Side-chain changes in a helical minibinder against Alphabaculovirus ORF-A

A long, exposed helix offers a binder little to bury. At this site on Alphabaculovirus ORF-A, aliphatic and aromatic side chains are interspersed with polar ones and flanked by charges, so a partner must cover nonpolar surface without stranding groups that need water or hydrogen bonds. Nothing was assayed; all structures and effects on binding were predicted by a model.

Target sequence: MATIRNKSLLRSIEQENKFRQVPVSDLKKVSRAISILQQSNANLAKHVNNLQSYYERKYKNKVLELQADLQRKTQEIAQIQKDFVVEYLFIVRMDNCVYMFDDFSNVNAMLGEDKQCRVILCRISKSAAAERALVAALAVSKCQERVLINNNELIFQLSSDLDEFENEVRIIFS

Starting binder sequence: SPPSPITRDINAAISRFLEAIIAEHEGFLASLAGKDPVRLRDIIEGTRADIATFKDPLAEVRAS

Computed backbone of the complex, before any changes:
């Protein structure tokens, strides 16, 4: 751009002068002006290149920072999800029997078949298996041989034992 | 004695050259206005120094 402008100006001066004599001091002034223009072009090119390098580095560094932040937050979310395992414990009474379920569809099926059934406990548990074991252990501790454990079923010989057991379960899990 | 017509023409041409160079650098400096002046300090100060450097020969030519 500046080189094209300089050539055009010099060409115009040469055409207008028609072989005129020029003092050596004036030729030295023209030579100095050309040197200044060359230095000006070099300085501007340097500044523009430095400006371009600055913006390229700035945006690259910002992208790397955001990627690191995203990875950190993703790992944090994954850890929270590991801690948030939800299991269910349902305890249902029918006559002298107690049933322990971890699925509401089983509870619904039982309630639909026998209206004398009632839900003793419905809760969210960190470990339904551990809590079923605790409930079974409580029944054996209180009733010994008067209660029969069969998988997820507790069979009480005496309804009074079951009434007391029901109250204890409500107290322990409240 | 006053300068010759050729010397006057040459001085005028050189002045127009130096004025165009200064305007070009001032335009570049203006394009940086409000853009991260702390981080671009070296470029801004360098451009200002260049403008100042070109003003001396412009003043010399105008005085001659």
């Amino acid at each position: 751009m500046a080189t094209i402008r300089n050539k055009s100006l010099l060409r115009s001066i040469e055409q207008e002068n028609k072989f005129r004599q020029v003092p050596v001091s004036d030729l030295k002034k023209v030579s100095r002006a050309i040197s200044i223009l060359q230095q000006s072009n070099a300085n501007l090119a340097k500044h523009v290149n430095n400006l371009q390098s600055y913006y390229e580095r700035k945006y690259k560094n910002k992208v790397l920072e955001l990627q690191a932040d995203l990875q950190r937050k993703t790992q944090e979310i994954a850890q929270i999800q590991k801690d948030f395992v939800v299991e269910y414990l349902f305890i249902v009474r029918m006559d002298n029997c107690v049933y322990m379920f971890d699925d509401f569809s089983n509870v619904n099926a039982m309630l639909g078949e026998d209206k004398q059934c009632r839900v003793i406990l419905c809760r969210i548990s960190k470990s339904a298996a551990a809590e079923r074991a605790l409930v079974a252990a409580l029944a054996v501790s209180k009733c010994q041989e008067r209660v029969l454990i069969n998988n997820n079923e507790l069979i009480f010989q005496l309804s009074s034992d079951l009434d007391e057991f029901e109250n204890e379960v409500r107290i322990i899990f409240s | 004695s006053p300068p010759s017509p050729i010397t006057r023409d040459i001085n005028a041409a050189i002045s127009r050259f130096l004025e165009a160079i200064i305007a070009e650098h001032e335009g570049f400096l203006a394009s940086l206005a409000g853009k991260d002046p702390v981080r671009l300090r070296d470029i801004i100060e360098g451009t200002r120094a260049d403008i100042a450097t070109f003003k001396d020969p412009l003043a010399e030519v105008r005085a001659s």

The 64-residue binder laid two helices along the site. Its first ran from target Arg20 toward Leu51, a loop turned near target Tyr54, and its second ran back toward target Arg32. This design served as the first lead, and each variant was made from and compared with the current lead. All mutations were in the binder.

When His25→Val/Lys35→Ile was tried, predicted binding dropped sharply. His25, in the first helix, had rested against target Ser40 and Leu44, while loop residue Lys35 only grazed target Tyr55. The variant could not be placed reliably. Valine may have been too short and too poor a helix former to replace histidine, although the two mutations were not separated.

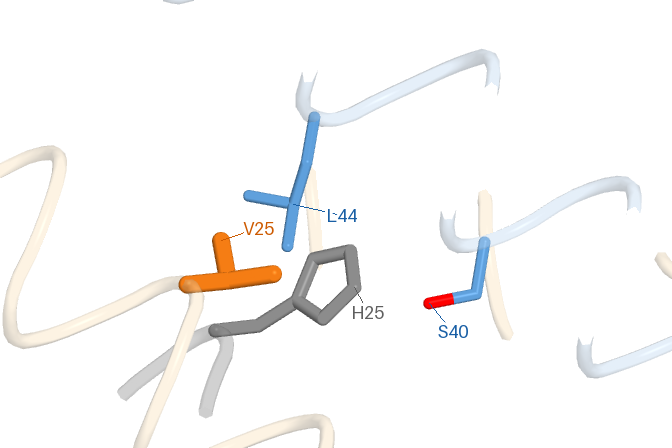
His25→Val overlaid on the earlier pose, with the old side chain gray, the new one orange, and target Ser40 and Leu44 blue. Each close-up shows one of several predicted models, with close polar atoms joined by dashes; the text follows the consensus of the predictions, so the two can differ.

For Asp36→Met/Arg39→Gly, the model indicated essentially unaltered binding, and the starting design was kept. Methionine lost the loop aspartate's hydrogen bond to target Tyr54, and glycine gave up most of the packing that Arg39 had made on the same residue. Binder Phe17 gained contact with target Leu37, which may have offset these losses.

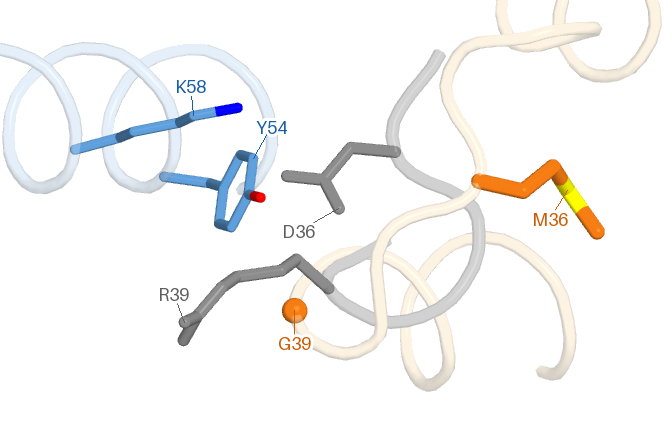
Asp36→Met and Arg39→Gly beside target Tyr54 and Lys58.

Ile6→Val/Asn11→Leu was predicted to be strongly unfavorable for binding. Early in the first helix, Ile6 had lain against target Arg20 and Val22, and Asn11 had hydrogen-bonded to target Lys29. No dependable complex emerged. Valine has less reach and a leucine side chain cannot accept a hydrogen bond, so either could have contributed.

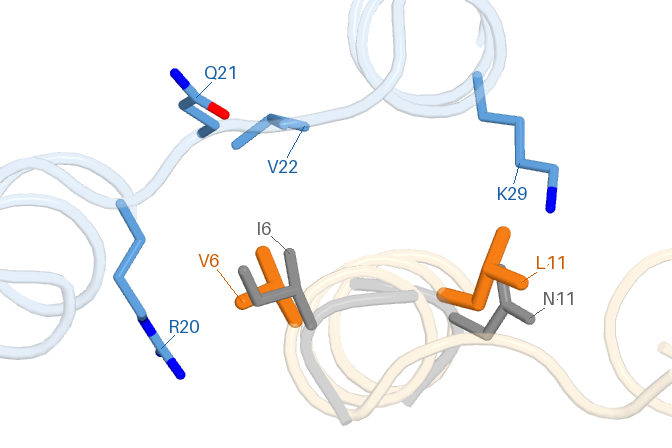
Ile6→Val/Asn11→Leu on the earlier pose, near target Arg20, Val22 and Lys29.

With Ile10→Tyr/Ala13→Tyr, modelled binding fell steeply. Ile10 had packed against target Asp26, whereas Ala13, a turn further along, had no consistent partner. The binding geometry became uncertain, perhaps because two large rings crowded this face of the first helix.

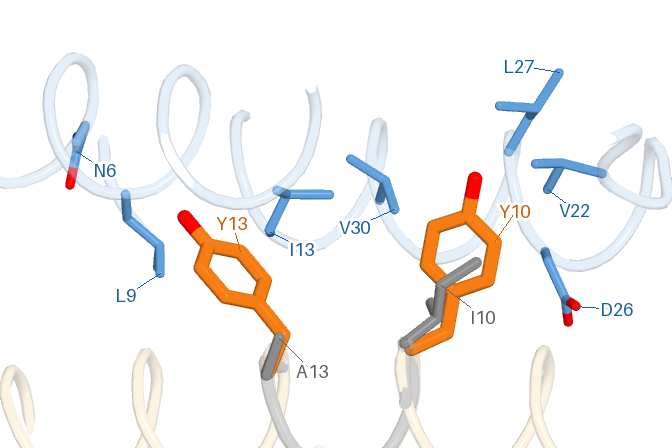
Ile10→Tyr/Ala13→Tyr on the earlier pose, near target Leu9, Asp26 and Val30.

The model returned improved binding for Asp9→Glu/Phe17→Glu, which became the current lead. Position 9 exchanged a salt bridge with target Arg20 for a place near the like-charged target Glu16. Position 17, midway along the first helix, shifted its packing from target Leu9 to Leu37. Glutamate can pack through its methylene groups while keeping its charge solvated, but these contacts did not readily explain the gain.

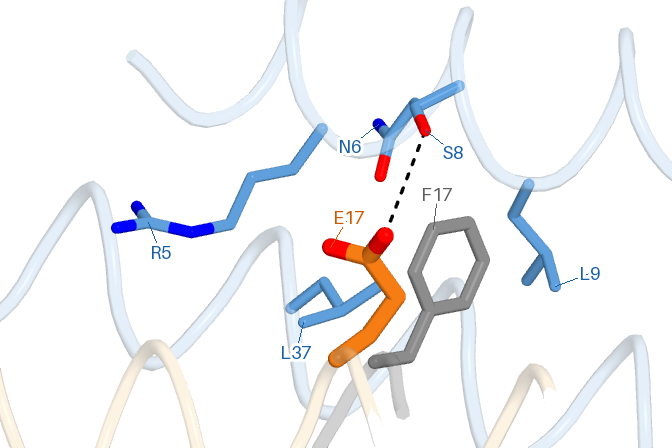
Phe17→Glu among target Arg5, Leu9 and Leu37.

Ile6→Thr/Arg16→Pro was computed to be highly unfavorable for binding. The replaced residues had made only glancing contacts, Ile6 with target Arg20 and Val22, and Arg16 with target Ser12. Proline lacks the backbone amide hydrogen that a helix needs, so disruption of the first helix was a plausible reason why no reliable pose was found.

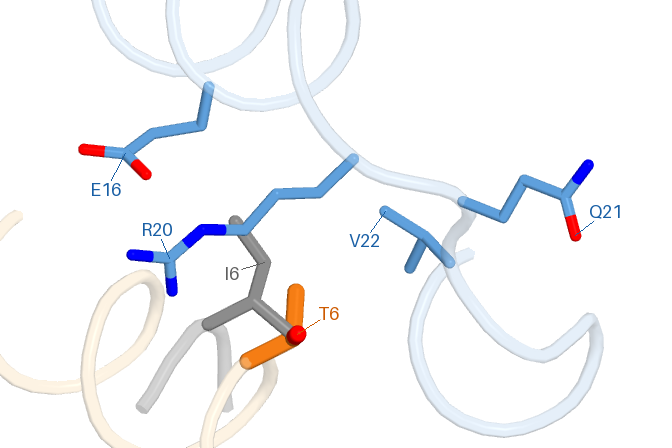
Ile6→Thr near target Glu16, Arg20 and Val22.

On trying Ala20→Leu/Asp36→Ile/Arg39→Asp/Leu40→Ile, predicted binding dropped. Leu20 lost alanine's faint contact with target Arg5, and Ile36 lost the hydrogen bond to target Tyr54. In the second helix, Asp39 still met target Tyr54, and Ile40 still met target Leu51 and Tyr54. The missing bond may have mattered, though its loss had been tolerated in the Met36 variant.

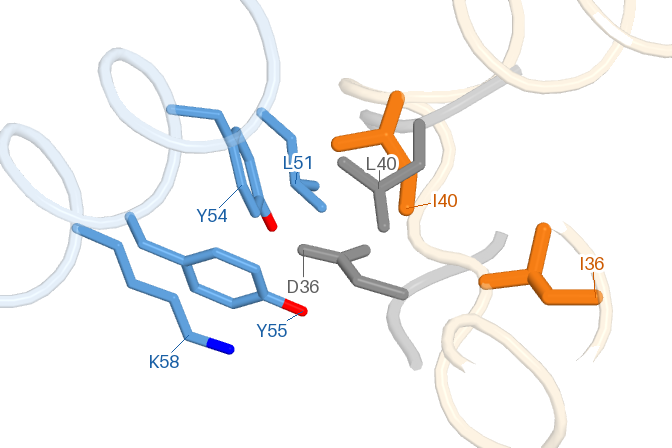
Asp36→Ile and Leu40→Ile beside target Leu51, Tyr54, Tyr55 and Lys58.

Model output for Ile10→Lys/Ala13→Thr showed severely impaired binding. Ile10 had sat against target Asp26 and Ala13 had brushed target Leu9. Although lysine might have paired with the aspartate, no credible complex resulted. As with the tyrosines, the cause could have been loss of the compact isoleucine, enlargement of the alanine, or both.

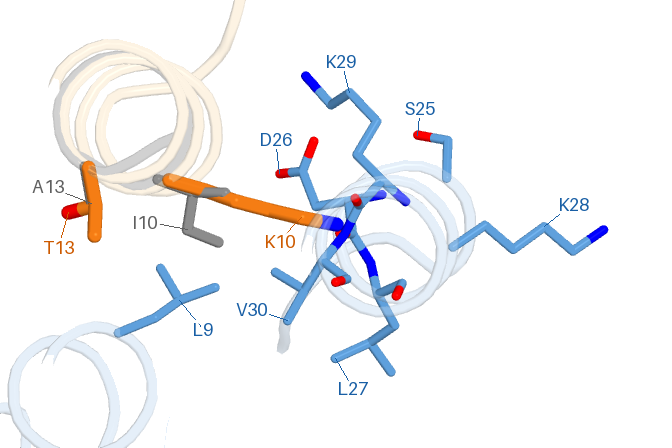
Ile10→Lys/Ala13→Thr on the earlier pose, near target Leu9, Asp26 and Lys29.

Glu17→Gln/Leu18→Asn/Asp36→Tyr/Gly46→Gln was markedly unfavorable for predicted binding. In the current lead, Glu17 lay on target Leu37 and Asp36 bonded to target Tyr54, while Leu18 and Gly46 skimmed target Ile36 and His47, respectively. The variant had no well-defined placement. A polar asparagine may have suited the aliphatic patch poorly, but no single mutation could be blamed.

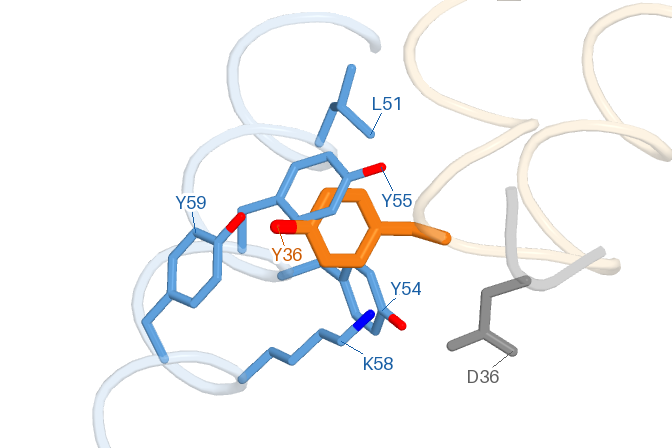
Asp36→Tyr on the earlier pose, near target Tyr54, Tyr55 and Lys58.

When Thr7→Gly/Glu9→Asp was tried, computed binding fell far below that of the current lead. Thr7 had both packed against and hydrogen-bonded to target Asp26, and Glu9 had been near target Glu16. The new pose was unreliable. Aspartate at position 9 had docked in the starting design, so suspicion fell more on glycine, which removes the hydroxyl and loosens helices.

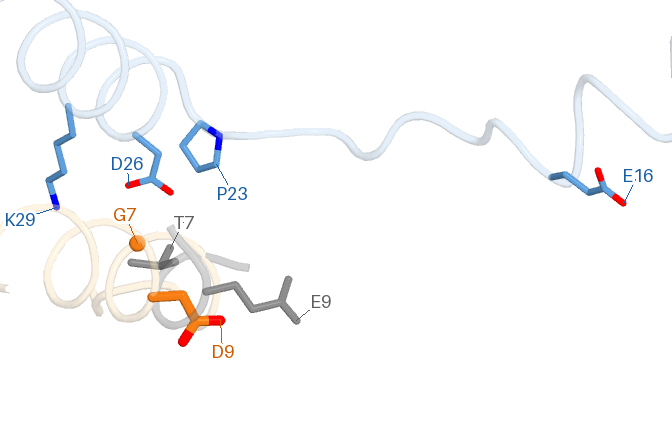
Thr7→Gly/Glu9→Asp near target Glu16, Asp26 and Lys29.

For Ile6→Leu/Ile14→Leu, the model gave greatly impaired binding. Ile6 had been marginal against target Arg20 and Val22, but Ile14 had nestled among target Lys29, Val30 and Ala33. The variant did not dock convincingly. Because both mutations preserved size and nonpolar character, side-chain shape probably mattered at one or both positions.

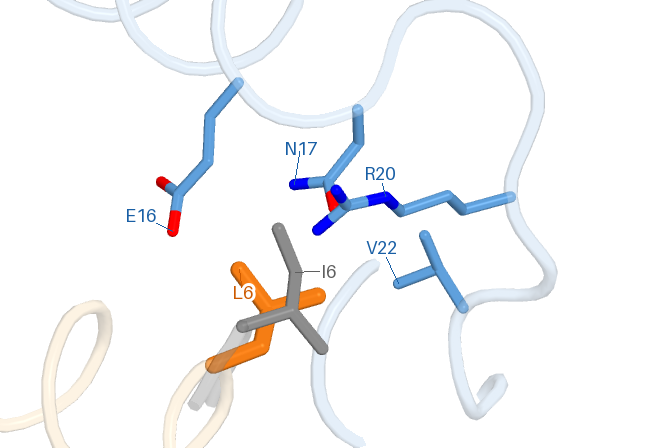
Ile6→Leu near target Glu16, Arg20 and Val22.

Lys35→Met/Gly46→Asn was predicted to be unfavorable for binding. Both positions went from light contact to fuller packing, Met35 on target Tyr55 and Asn46 on target His47. However, binder Asp36 lost its hydrogen bond to target Tyr54, suggesting that the added contact came at the expense of the loop's fit.

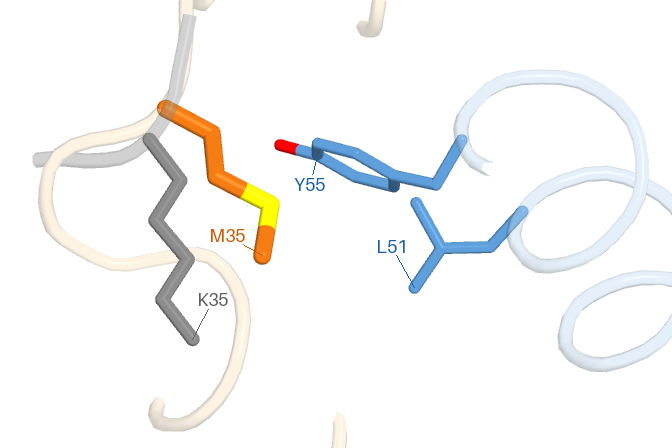
Lys35→Met beside target Leu51 and Tyr55.

With Ile21→Ala/Pro57→Phe, modelled binding rose, and both mutations were carried forward. Pro57, late in the second helix, had contacted only target Ile36, whereas phenylalanine spanned target Arg32, Ala33 and Ile36. Binder Thr53 also reached that isoleucine. Ala21 kept just a trace of contact with target Leu37, where Ile21 had engaged target Arg5, Leu37 and Ser40, and packing by binder Glu17 and His25 receded. Broader nonpolar coverage and removal of a helical proline may have outweighed these losses.

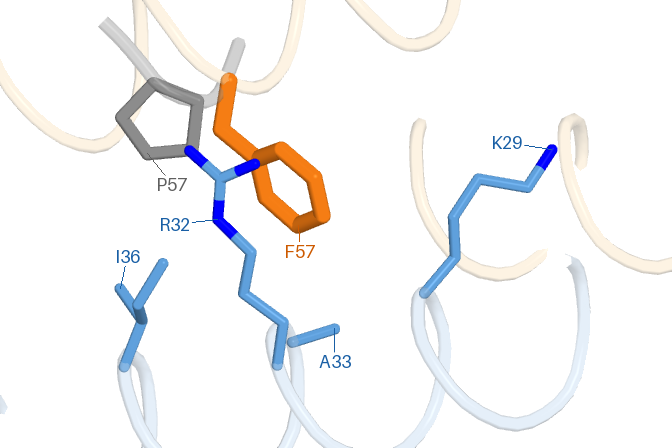
Pro57→Phe beside target Lys29, Arg32, Ala33 and Ile36.

The model reported much poorer binding for Glu9→Gln/His25→Ser/Asp50→Leu/Phe57→Glu. In the current lead, Glu9 now formed a salt bridge with target Arg20, His25 lightly touched target Ser40 and Leu44, and Asp50 hydrogen-bonded to target Asn43. The mutations removed both of those carboxylates and replaced the ring over target Ala33 and Ile36 with a charge. No trustworthy pose remained, possibly because several anchors were lost together.

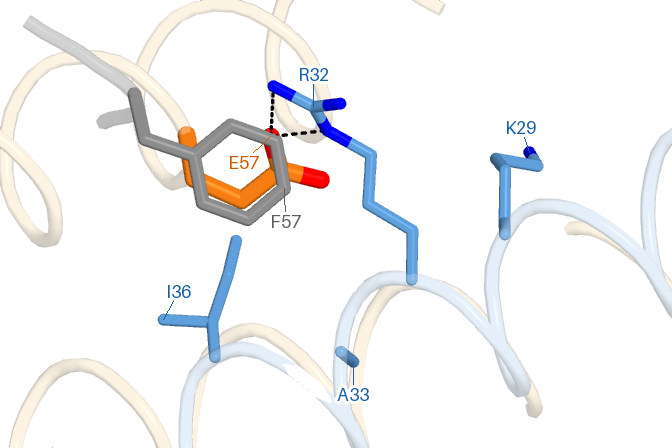
Phe57→Glu beside target Lys29, Arg32, Ala33 and Ile36.

Ile14→Glu/Glu17→Val/Asp36→Trp/Asp50→Gln was very unfavorable for computed binding. Ile14 had covered target Lys29, Val30 and Ala33, and Glu17 had grazed target Leu37. Asp36 had made polar links to target Tyr54, Tyr55 and Lys58, as Asp50 had to target Asn43. The variant's placement was unresolved, but a charge in the nonpolar seat at position 14 and loss of the aspartates were plausible costs.

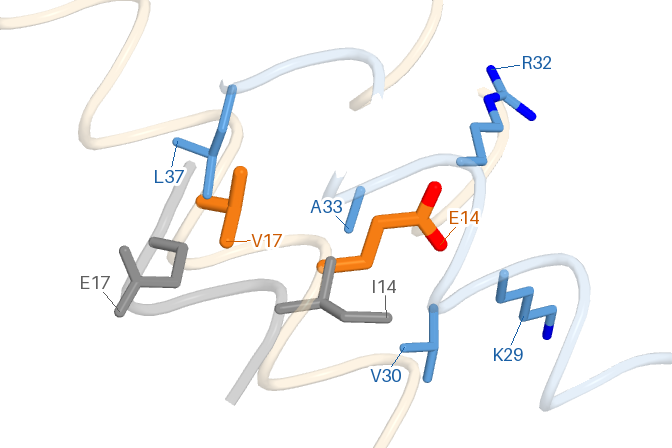
Ile14→Glu and Glu17→Val near target Val30, Ala33 and Leu37.

When Ile6→Ala/Leu18→Phe/Arg39→Ala/Phe54→Leu was tried, predicted binding rose, and the variant became the current lead. Leu18 had scarcely reached target Leu37, but Phe18 covered target Ala33, Ile36 and Leu37. Leu54 relinquished target Ile36 and Leu37 and kept target Ser40, so a ring from the first helix took over that patch from one on the second.

Ala39 retained packing on target Tyr54 without placing a positive charge near target Arg57. Binder His25 regained its packing and hydrogen-bonded to the backbone of target Ser40. Meanwhile, binder positions 6 and 9 let go of target Arg20, and Thr53 left target Ile36. A better central fit or reduced repulsion could have accounted for the gain, but neither was isolated.

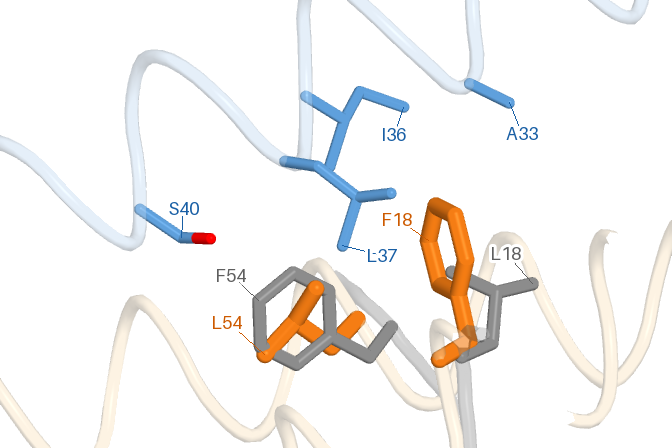
Leu18→Phe and Phe54→Leu around target Ala33, Ile36, Leu37 and Ser40.

Model output for Asn11→Asp/Glu24→Phe/Asp36→Trp/Asp42→Leu indicated heavily impaired binding. Asp11 turned a hydrogen bond with target Lys29 into a salt bridge, Phe24 kept contact with target Leu44, and Leu42 stayed at the fringe of target His47. Trp36, however, lost the aspartate's links to target Tyr54 and Lys58. Binder Ile14 also left target Val30, Ser64 lost its bond to target Lys29, and Glu9 approached target Glu16. These costs apparently exceeded the value of new packing by binder Glu17 and Val61.

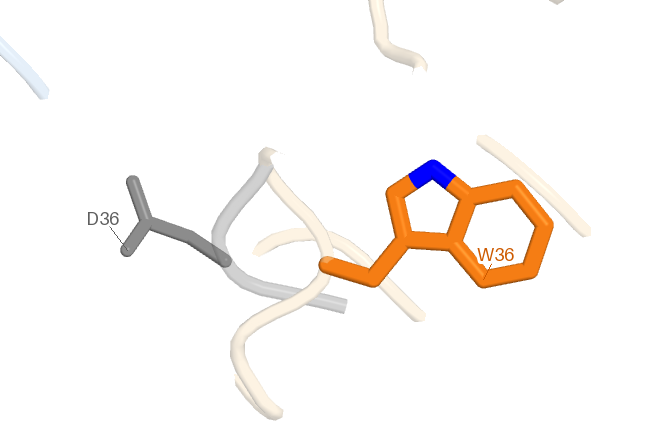
Asp36→Trp, with the old binder laid onto the new pose and no target residue close enough to draw.

His25→Arg/Phe28→Arg/Leu40→Tyr/Asp50→Ile was predicted to be strongly unfavorable for binding. Arg25 bonded to target Asn41 instead of engaging target Ser40 and Leu44. Phe28 had covered target Leu44, His47, Val48 and Leu51, of which arginine kept only Leu44. Tyr40 held target Leu51 but lost Tyr54, and Ile50 packed on target Ser40 and Leu44 without the bond to Asn43. Binder Glu24, Leu32 and Asp36 lost interactions too, consistent with a general loosening of this largely nonpolar stretch.

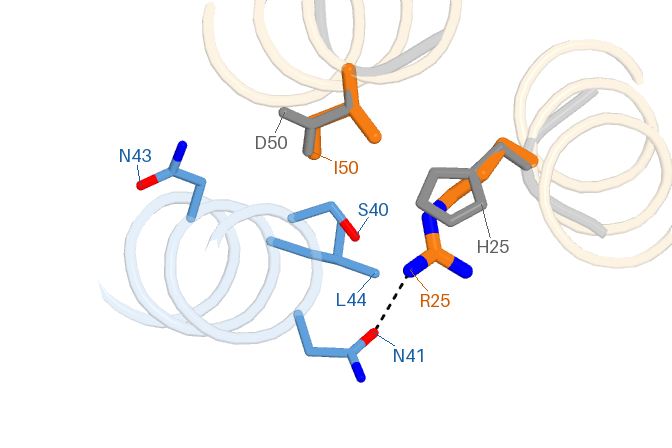
His25→Arg and Asp50→Ile near target Ser40, Asn41, Asn43 and Leu44, with the old binder laid onto the new pose.

With Pro2→Ser/Ala6→Ile/Phe18→Leu/Ile44→Arg, modelled binding held roughly steady, and the current lead was retained. Positions 2 and 44 had no lasting target contact before or after. Leu18 kept target Leu37 but gave up Ala33 and Ile36, while binder Ile6 and Glu9 re-engaged target Arg20. These effects may have cancelled, or the ring at position 18 may have contributed less than its contacts suggested.

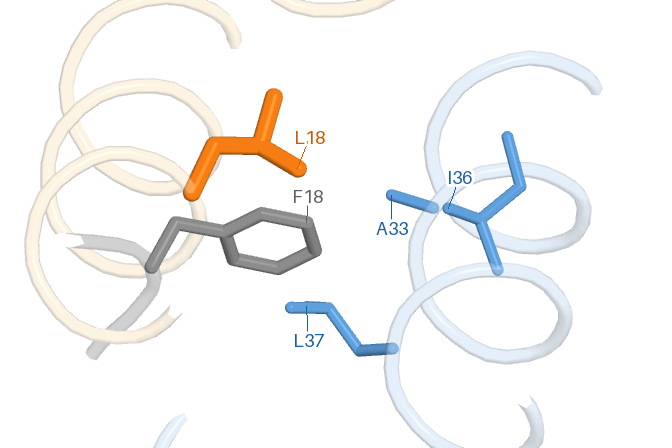
Phe18→Leu beside target Ala33, Ile36 and Leu37.

The best design overall carried Ile6→Ala/Asp9→Glu/Phe17→Glu/Leu18→Phe/Ile21→Ala/Arg39→Ala/Phe54→Leu/Pro57→Phe. Its predicted binding was far better than that of the start, and its interface was modelled with confidence.

Final binder sequence: SPPSPATREINAAISREFEAAIAEHEGFLASLAGKDPVALRDIIEGTRADIATLKDFLAEVRAS

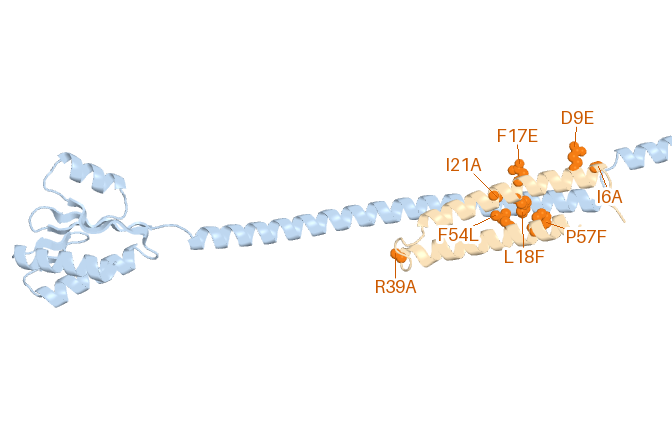
The final complex, with the target pale blue, the binder pale orange and side chains that differ from the start as orange spheres.

The predictions favored a continuous nonpolar strip along the target helix, although mutations always came in groups and individual roles remained inferences. The strip comprised branched Ile10 and Ile14 beside target Asp26 to Ala33, aromatic cover of target Ile36 from Phe57 and from position 18 or 54, and Phe28, Leu32, Leu40 and Ile43 around target Leu51. Polar and acidic side chains complemented it, pairing binder Thr7 with target Asp26, Asn11 with target Lys29, His25 with target Ser40, Asp50 with target Asn43, Glu60 with target Arg32, and Asp36 with target Tyr54 and Lys58.

Alanine sufficed at binder positions 6, 21 and 39 in the combinations tested. The predictions disfavored variants that put proline or glycine in the first helix, reshaped Ile10 or Ile14, placed charges at positions 28 or 57, or traded the polar contacts of His25 and Asp50 for nonpolar ones. They favored added packing mainly where the surrounding hydrogen bonds survived.